# Side-chain changes in a nanobody directed at LSm6

The target is the eukaryotic U6 snRNA-associated Sm-like protein LSm6: MSRKEPLSQFIQQIHGRPVVVKLNSGVDYRGVLACLDGYMNIALEQTEEYVNGQLKEKYGDAFLRGNNVLYISSQKRRYN

The starting binder is a nanobody (VHH): DVQLVESGGGLVQPGGSLRLSCAASGFTFSSSDMGWFRQAPGKEREFIGAISGGDSIPFYAISEKGRFTISRDNSKNTLYLQMNSLRPEDTAVYYCAKGINSQVMTAAIFVYWGQGTLVTVSS

In silico complex, binder last:
Amino acid sequence: MSRKEPLSQFIQQIHGRPVVVKLNSGVDYRGVLACLDGYMNIALEQTEEYVNGQLKEKYGDAFLRGNNVLYISSQKRRYN
Amino acid sequence: DVQLVESGGGLVQPGGSLRLSCAASGFTFSSSDMGWFRQAPGKEREFIGAISGGDSIPFYAISEKGRFTISRDNSKNTLYLQMNSLRPEDTAVYYCAKGINSQVMTAAIFVYWGQGTLVTVSS
């Protein structure tokens, strides 16, 4: 994994945190952000695949191609 | 039929380097995701990393410490693994693997395997 550029302020704030990655296909991946490069290639840990809100599969390490990524968002907060 | 043949393994001293090759045939190499795995004696097979088809973007297992580099030469249908700063713990059989089509690259997409090449790191 290459880190050739500084991360944006948002990306730096979410590194190492739980995120949701939505792909252009509509599928969501939830996991801990391990790496993100300037082409939106993404590495996640403890990754879960969701389709239509339903958990379909669990992975360990997952790598998502940037050309398939629609957006990345942080998981907001946990309930007490 | 998919054929993958690894080569370049051997005995190397700690701190040394090796470059492994994987000759591929029986499929469109340039569009296929390709990966490297290893299996040390008595341990489960470990994902090292992969390189995407089409755009040739390398991805490494999260635990990888940056000593290994994956590359490919699509004109020669060959996948490479450059290993530097080798340690005795790197002793293993190293496998080349071809993935199935998937929008997510994980270790689980790699279902076609070569027979492996042995790397031994010792004094």

The site lies mainly on the strands of LSm6, where hydrophobic and aromatic residues such as L23, Y29, Y59, F63 and L64 mix with polar and acidic ones. Loops bearing S25, Y39 and R65 border this surface. The nanobody meets it with its three complementarity-determining regions (CDRs) and part of its framework. Residues are numbered sequentially along each chain, without an antibody numbering scheme.

All structures, and all judgements of whether a change helps, harms or leaves binding alone, are computed rather than measured. Each round modifies the parent sequence, meaning the best design up to that point, and is compared with it.

## Round 1: D33→Y + Q103→F

The pair D33→Y + Q103→F is predicted to impair binding. In the parent sequence, D33 of CDR1 forms a salt bridge with target R65, while Q103 of CDR3 rests against target L23 and hydrogen-bonds to target S25. The variant cannot be placed reliably on LSm6. Tyrosine lacks the negative charge and phenylalanine the amide, so lost polar pairing is a plausible cause, although neither change can be blamed individually.

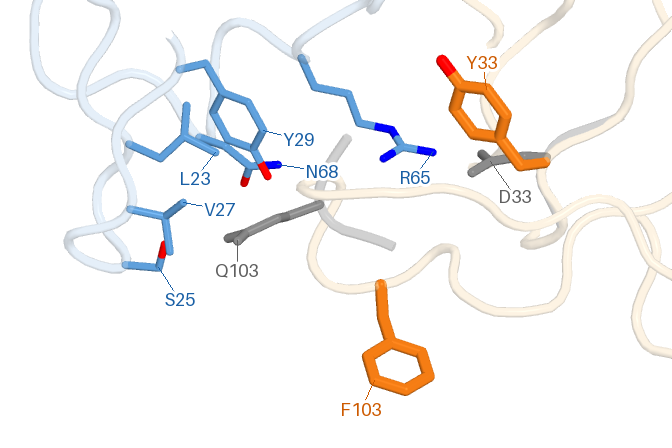
D33→Y + Q103→F overlaid on the parent pose, with old side chains in gray, new ones in orange and target residues, including L23, S25 and R65, in blue. The close-ups each come from a single predicted structure, whose polar contacts are dashed; the description keeps to bonds found in a majority of the models.

## Round 2: V104→W + T106→N

With V104→W + T106→N, the design ranks lower. Both positions are in CDR3, where V104 nestles among target Y29, Y59 and L64, and T106 lies against target Y59 and A62. No dependable arrangement emerges for the variant. Tryptophan may be too large for the valine's space, or asparagine too polar for the threonine's, and this round cannot separate the two.

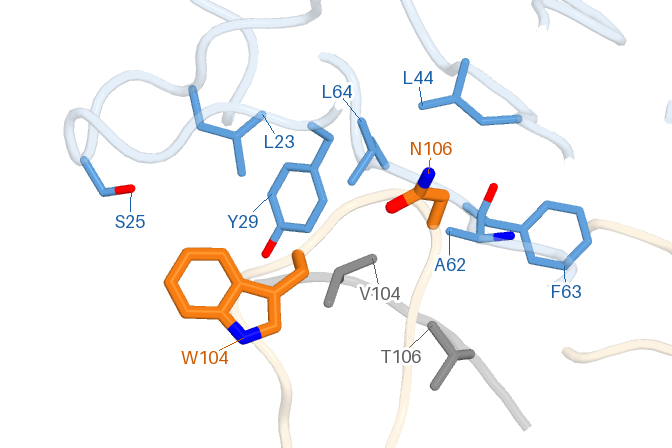
V104→W + T106→N overlaid on the parent pose, near target Y29, A62 and L64.

## Round 3: F59→M

Predicted affinity is lower after F59→M. The binder's F59, in CDR2, contacts target N41 and F63, whereas the methionine's position is uncertain. A flexible chain probably substitutes poorly for a flat, rigid ring beside an aromatic partner, even though it remains hydrophobic.

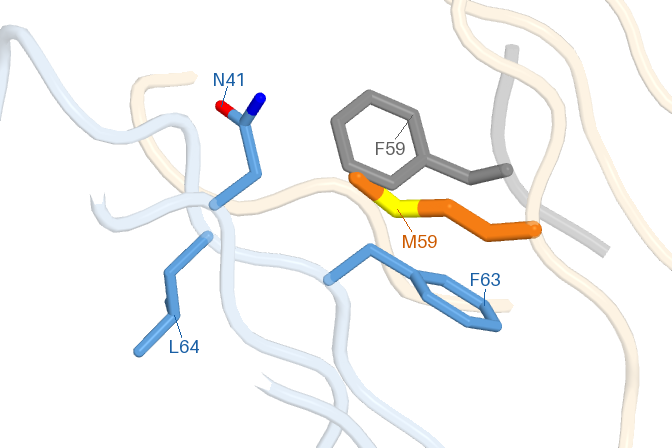
F59→M beside target N41, F63 and L64.

## Round 4: T106→Y

The modelled interface deteriorates with T106→Y. Threonine fits against target Y59 and A62, but the tyrosine variant has no trustworthy placement. The large ring may not find room where CDR3 runs close to the target strand. The starting design remains the parent sequence.

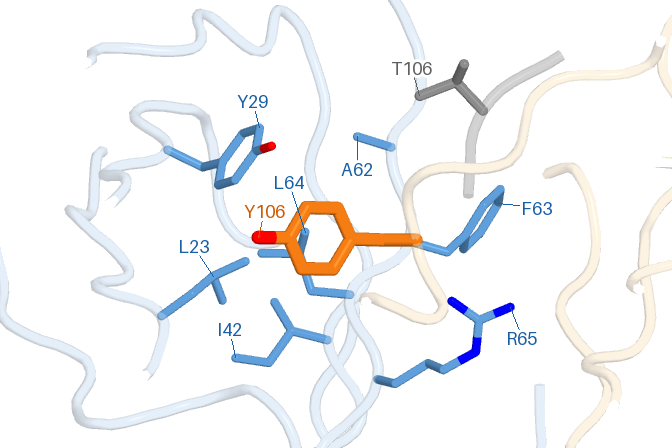
T106→Y overlaid on the parent pose, with target Y29, A62, F63 and L64 among the residues drawn.

## Round 5: M105→I

The CDR3 change M105→I is predicted to improve binding. Methionine engages target F63 through a hydrogen bond between their backbones. Isoleucine keeps that bond and also packs against F63. Its β-branched side chain favors an extended backbone, so it may steady the pairing as well as cover hydrophobic surface. I105 is carried forward.

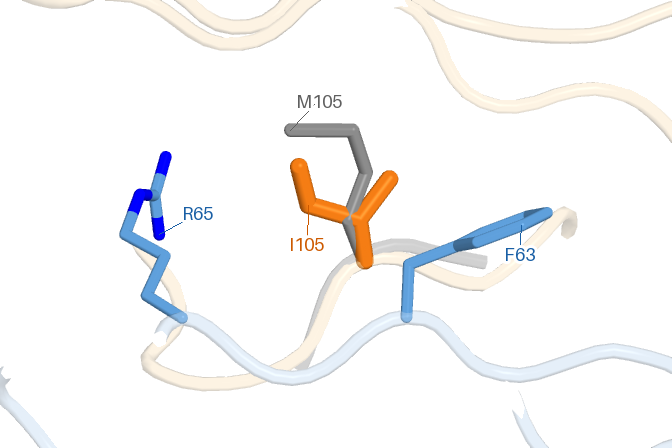
M105→I beside target F63 and R65.

## Round 6: T106→I

The variant carrying T106→I ranks far lower. Threonine's contacts with target Y59 and A62 give way to a complex too uncertain to interpret. Isoleucine preserves β-branching but replaces the hydroxyl with a larger, nonpolar group, which suggests that branching alone is insufficient here and that size or polarity also matters.

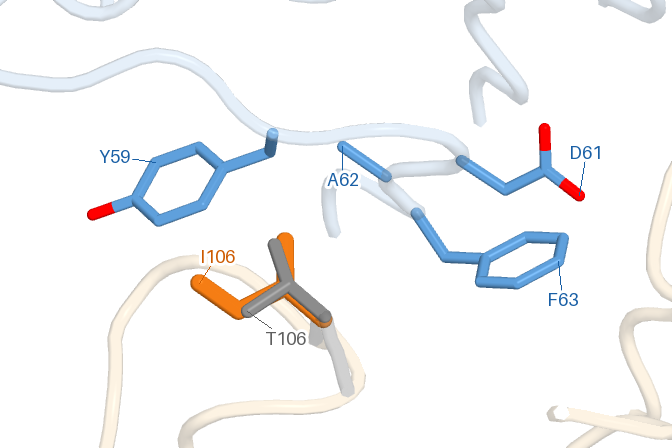
T106→I beside target Y59, D61, A62 and F63.

## Round 7: D33→W

Predicted affinity is much lower with D33→W. The change removes the carboxylate that pairs with target R65, and the variant's contacts cannot be assigned. An indole can in principle stack against arginine, but nothing here suggests that it replaces the salt bridge. Together with the tyrosine-containing variant of round 1, this points to a preference for a small acidic residue.

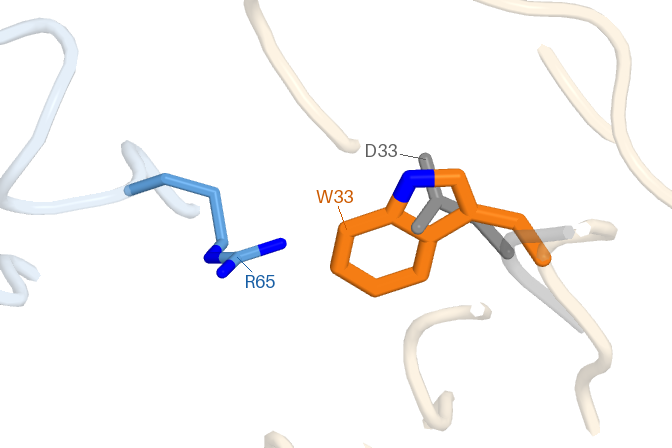
D33→W beside target R65.

## Round 8: S52→T

With S52→T, the modelled interface improves. Serine at this CDR2 position only grazes target R65, whereas threonine sits against both R65 and F63 of the target. The added methyl group probably fills a small gap while the hydroxyl is retained. T52 joins I105 in the parent sequence.

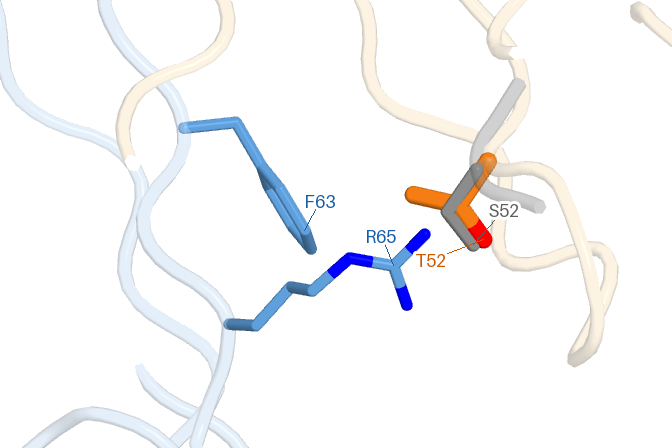
S52→T beside target F63 and R65.

## Round 9: D55→W + A108→K

The combination D55→W + A108→K ranks higher. In CDR2, position 55 trades a salt bridge with target R65 for packing against target Y39. In CDR3, A108 has no persistent partner, while lysine reaches target E57 to form a salt bridge and lies along target Y59. The binder's T52 also loses its contact with R65.

The new aromatic and charged interactions appear to outweigh these losses, but their separate contributions are unknown. Both changes enter the parent sequence.

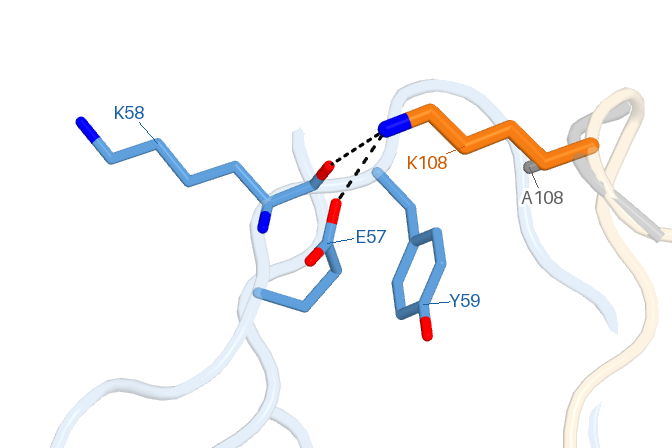
A108→K beside target E57, K58 and Y59.

## Round 10: T106→P + K108→T

Together, T106→P + K108→T are predicted to impair binding severely. In the parent sequence both residues touch target Y59, with T106 also meeting target A62 and K108 pairing with target E57. The variant yields no reliable geometry. Proline could distort the CDR3 backbone, and threonine has neither lysine's reach nor its charge, so either may contribute.

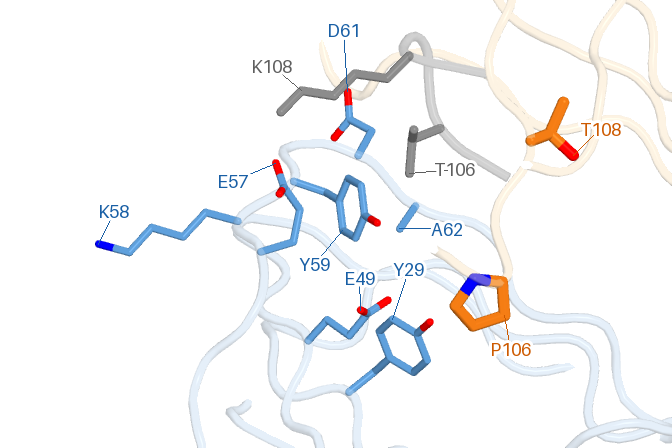
T106→P + K108→T overlaid on the parent pose, near target E57, Y59 and A62.

## Round 11: I109→Q

After I109→Q, predicted affinity is lower. Neither residue at this CDR3 position makes lasting contact with LSm6. Elsewhere, binder I105 gains contact with target R65, and binder W55 loses its packing against target Y39. An indirect effect on loop shape is possible, but the contacts at position 109 do not explain the result.

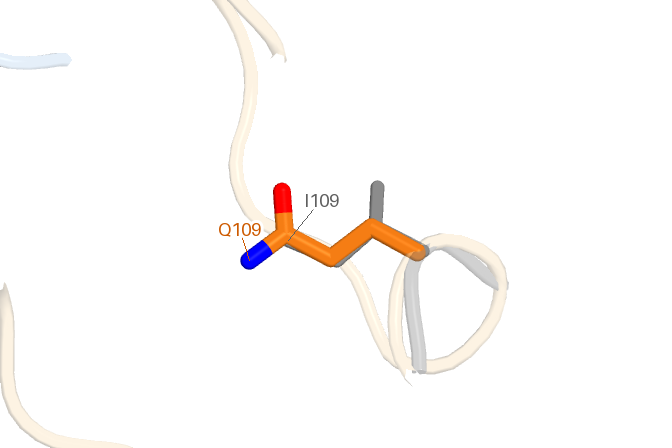
I109→Q, with no target residue near enough to be drawn.

## Round 12: F59→I

The modelled interface deteriorates sharply with F59→I. Isoleucine still touches target F63, as phenylalanine does, but other contacts shift. Binder I62 no longer packs against target D61, nor V104 against target Y59, and binder Q103 loses a hydrogen bond to target Y29 while gaining contact with target N68. The phenyl ring may therefore help to seat the nanobody as a whole.

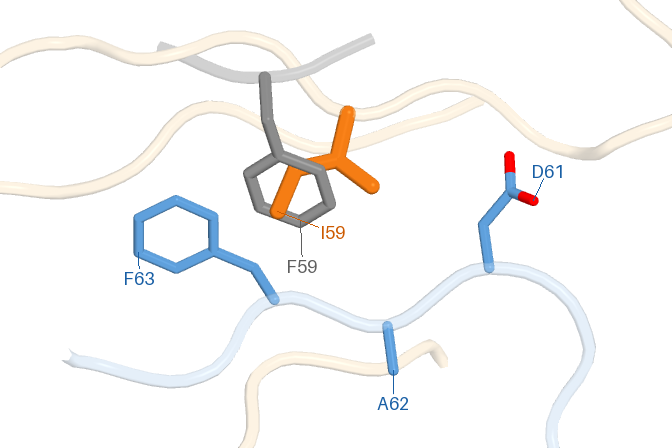
F59→I beside target D61, A62 and F63.

## Round 13: I57→M

The I57→M variant ranks lower. Isoleucine, in CDR2, packs against target N41 and F63, while methionine only brushes these residues and target D37. The compact, branched side chain seems to fill this spot better than a longer, more mobile one.

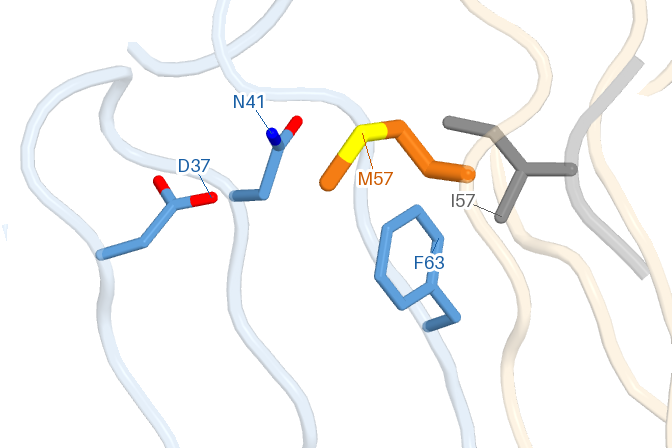
I57→M beside target D37, N41 and F63.

## Round 14: T106→L + K108→D

Predicted affinity is far lower for T106→L + K108→D. No credible complex shows what becomes of the original contacts with target E57, Y59 and A62. Aspartate would put a negative charge near E57, where lysine forms a salt bridge, and leucine would add bulk beside A62. Repulsion and crowding are both reasonable inferences, though neither is isolated.

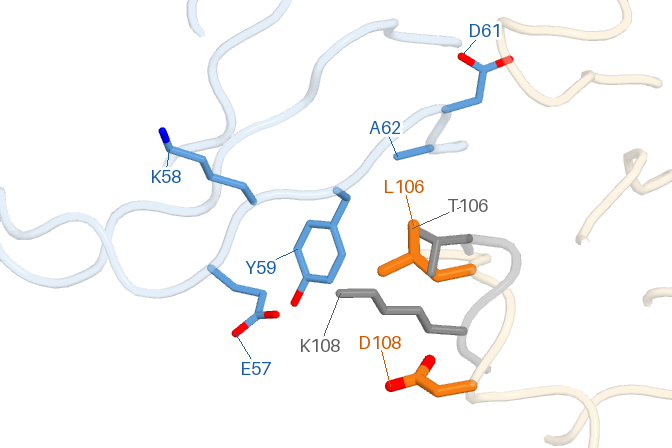
T106→L + K108→D near target E57, Y59 and A62.

## Round 15: F59→Y

The change F59→Y is predicted to impair binding greatly. The binder's new tyrosine keeps the contact with target F63, adds target A43, D61 and A62, and hydrogen-bonds to the A62 backbone. Meanwhile, binder W55 parts from target Y39. The richer local contacts do not account for the outcome. Accommodating the hydroxyl may shift the binder or carry a desolvation cost that the new bond fails to repay.

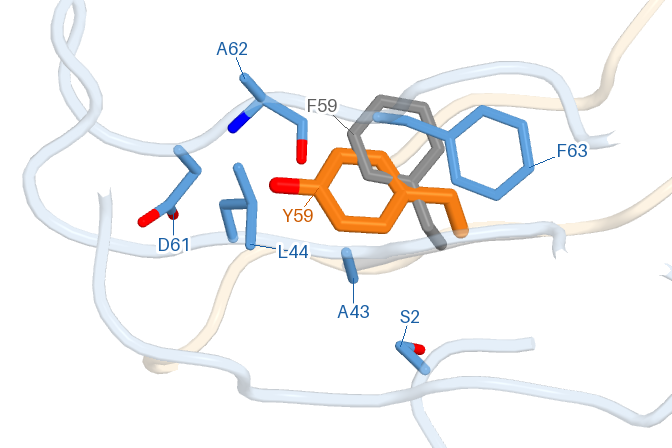
F59→Y near target A43, D61, A62 and F63.

## Round 16: T106→P

On its own, T106→P ranks far lower. Threonine lies against target Y59 and A62, whereas the proline variant cannot be positioned with confidence. Proline is thus sufficient for a large predicted loss even with K108 intact, perhaps because it restricts the backbone and removes an amide hydrogen next to the bond between binder I105 and target F63.

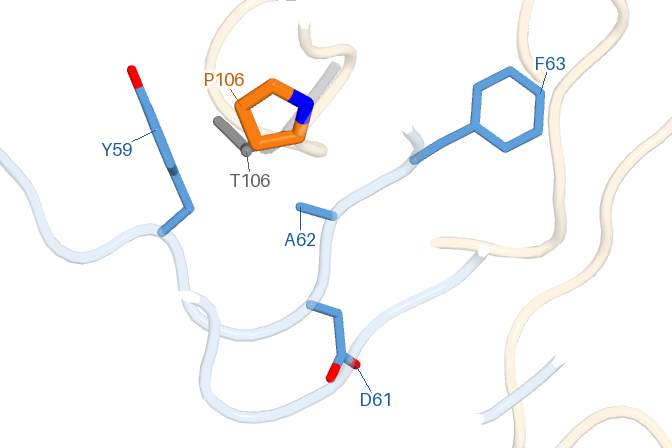
T106→P beside target Y59, D61, A62 and F63.

## S52→T + D55→W + M105→I + A108→K

The best design overall is the parent sequence established in round 9: DVQLVESGGGLVQPGGSLRLSCAASGFTFSSSDMGWFRQAPGKEREFIGAITGGWSIPFYAISEKGRFTISRDNSKNTLYLQMNSLRPEDTAVYYCAKGINSQVITAKIFVYWGQGTLVTVSS

It ranks far higher than the starting nanobody, although its interface is predicted with only moderate confidence.

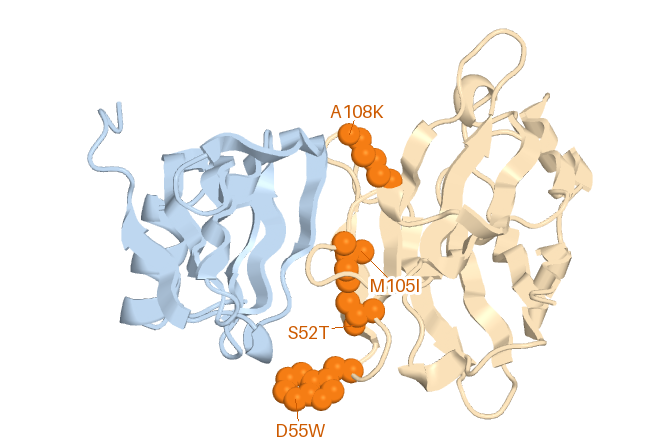
The whole final complex, with LSm6 in pale blue, the nanobody in pale orange and the side chains that differ from the start as orange spheres.

## What the predictions favor against LSm6

The predictions favor close hydrophobic packing around target F63, supplied by phenylalanine at binder position 59 and the compact, branched T52, I57 and I105. The backbone of I105 also bonds to that of F63. Alongside it in CDR3, Q103 hydrogen-bonds to target S25 and Y29, V104 sits among target Y29, Y59 and L64, and T106 fits against target Y59 and A62. Framework I62, which is never varied, contacts target E45 and D61.

Around this core, the favored binder matches charges, with D33 facing target R65 and K108 facing target E57, and offers the aromatic W55 to target Y39. The evidence for binder positions 55, 103, 104 and 108 comes only from paired changes and is correspondingly less specific.

The predictions argue against replacing the binder's F59 with methionine, isoleucine or even tyrosine, and against larger residues or proline at position 106. They also disfavor an aromatic residue at 33, methionine at 57, glutamine at 109 and, more tentatively, aromatics at 103 or 104 and loss of the positive charge at 108. Added contact is expected to help most when it leaves the close fit of the core undisturbed.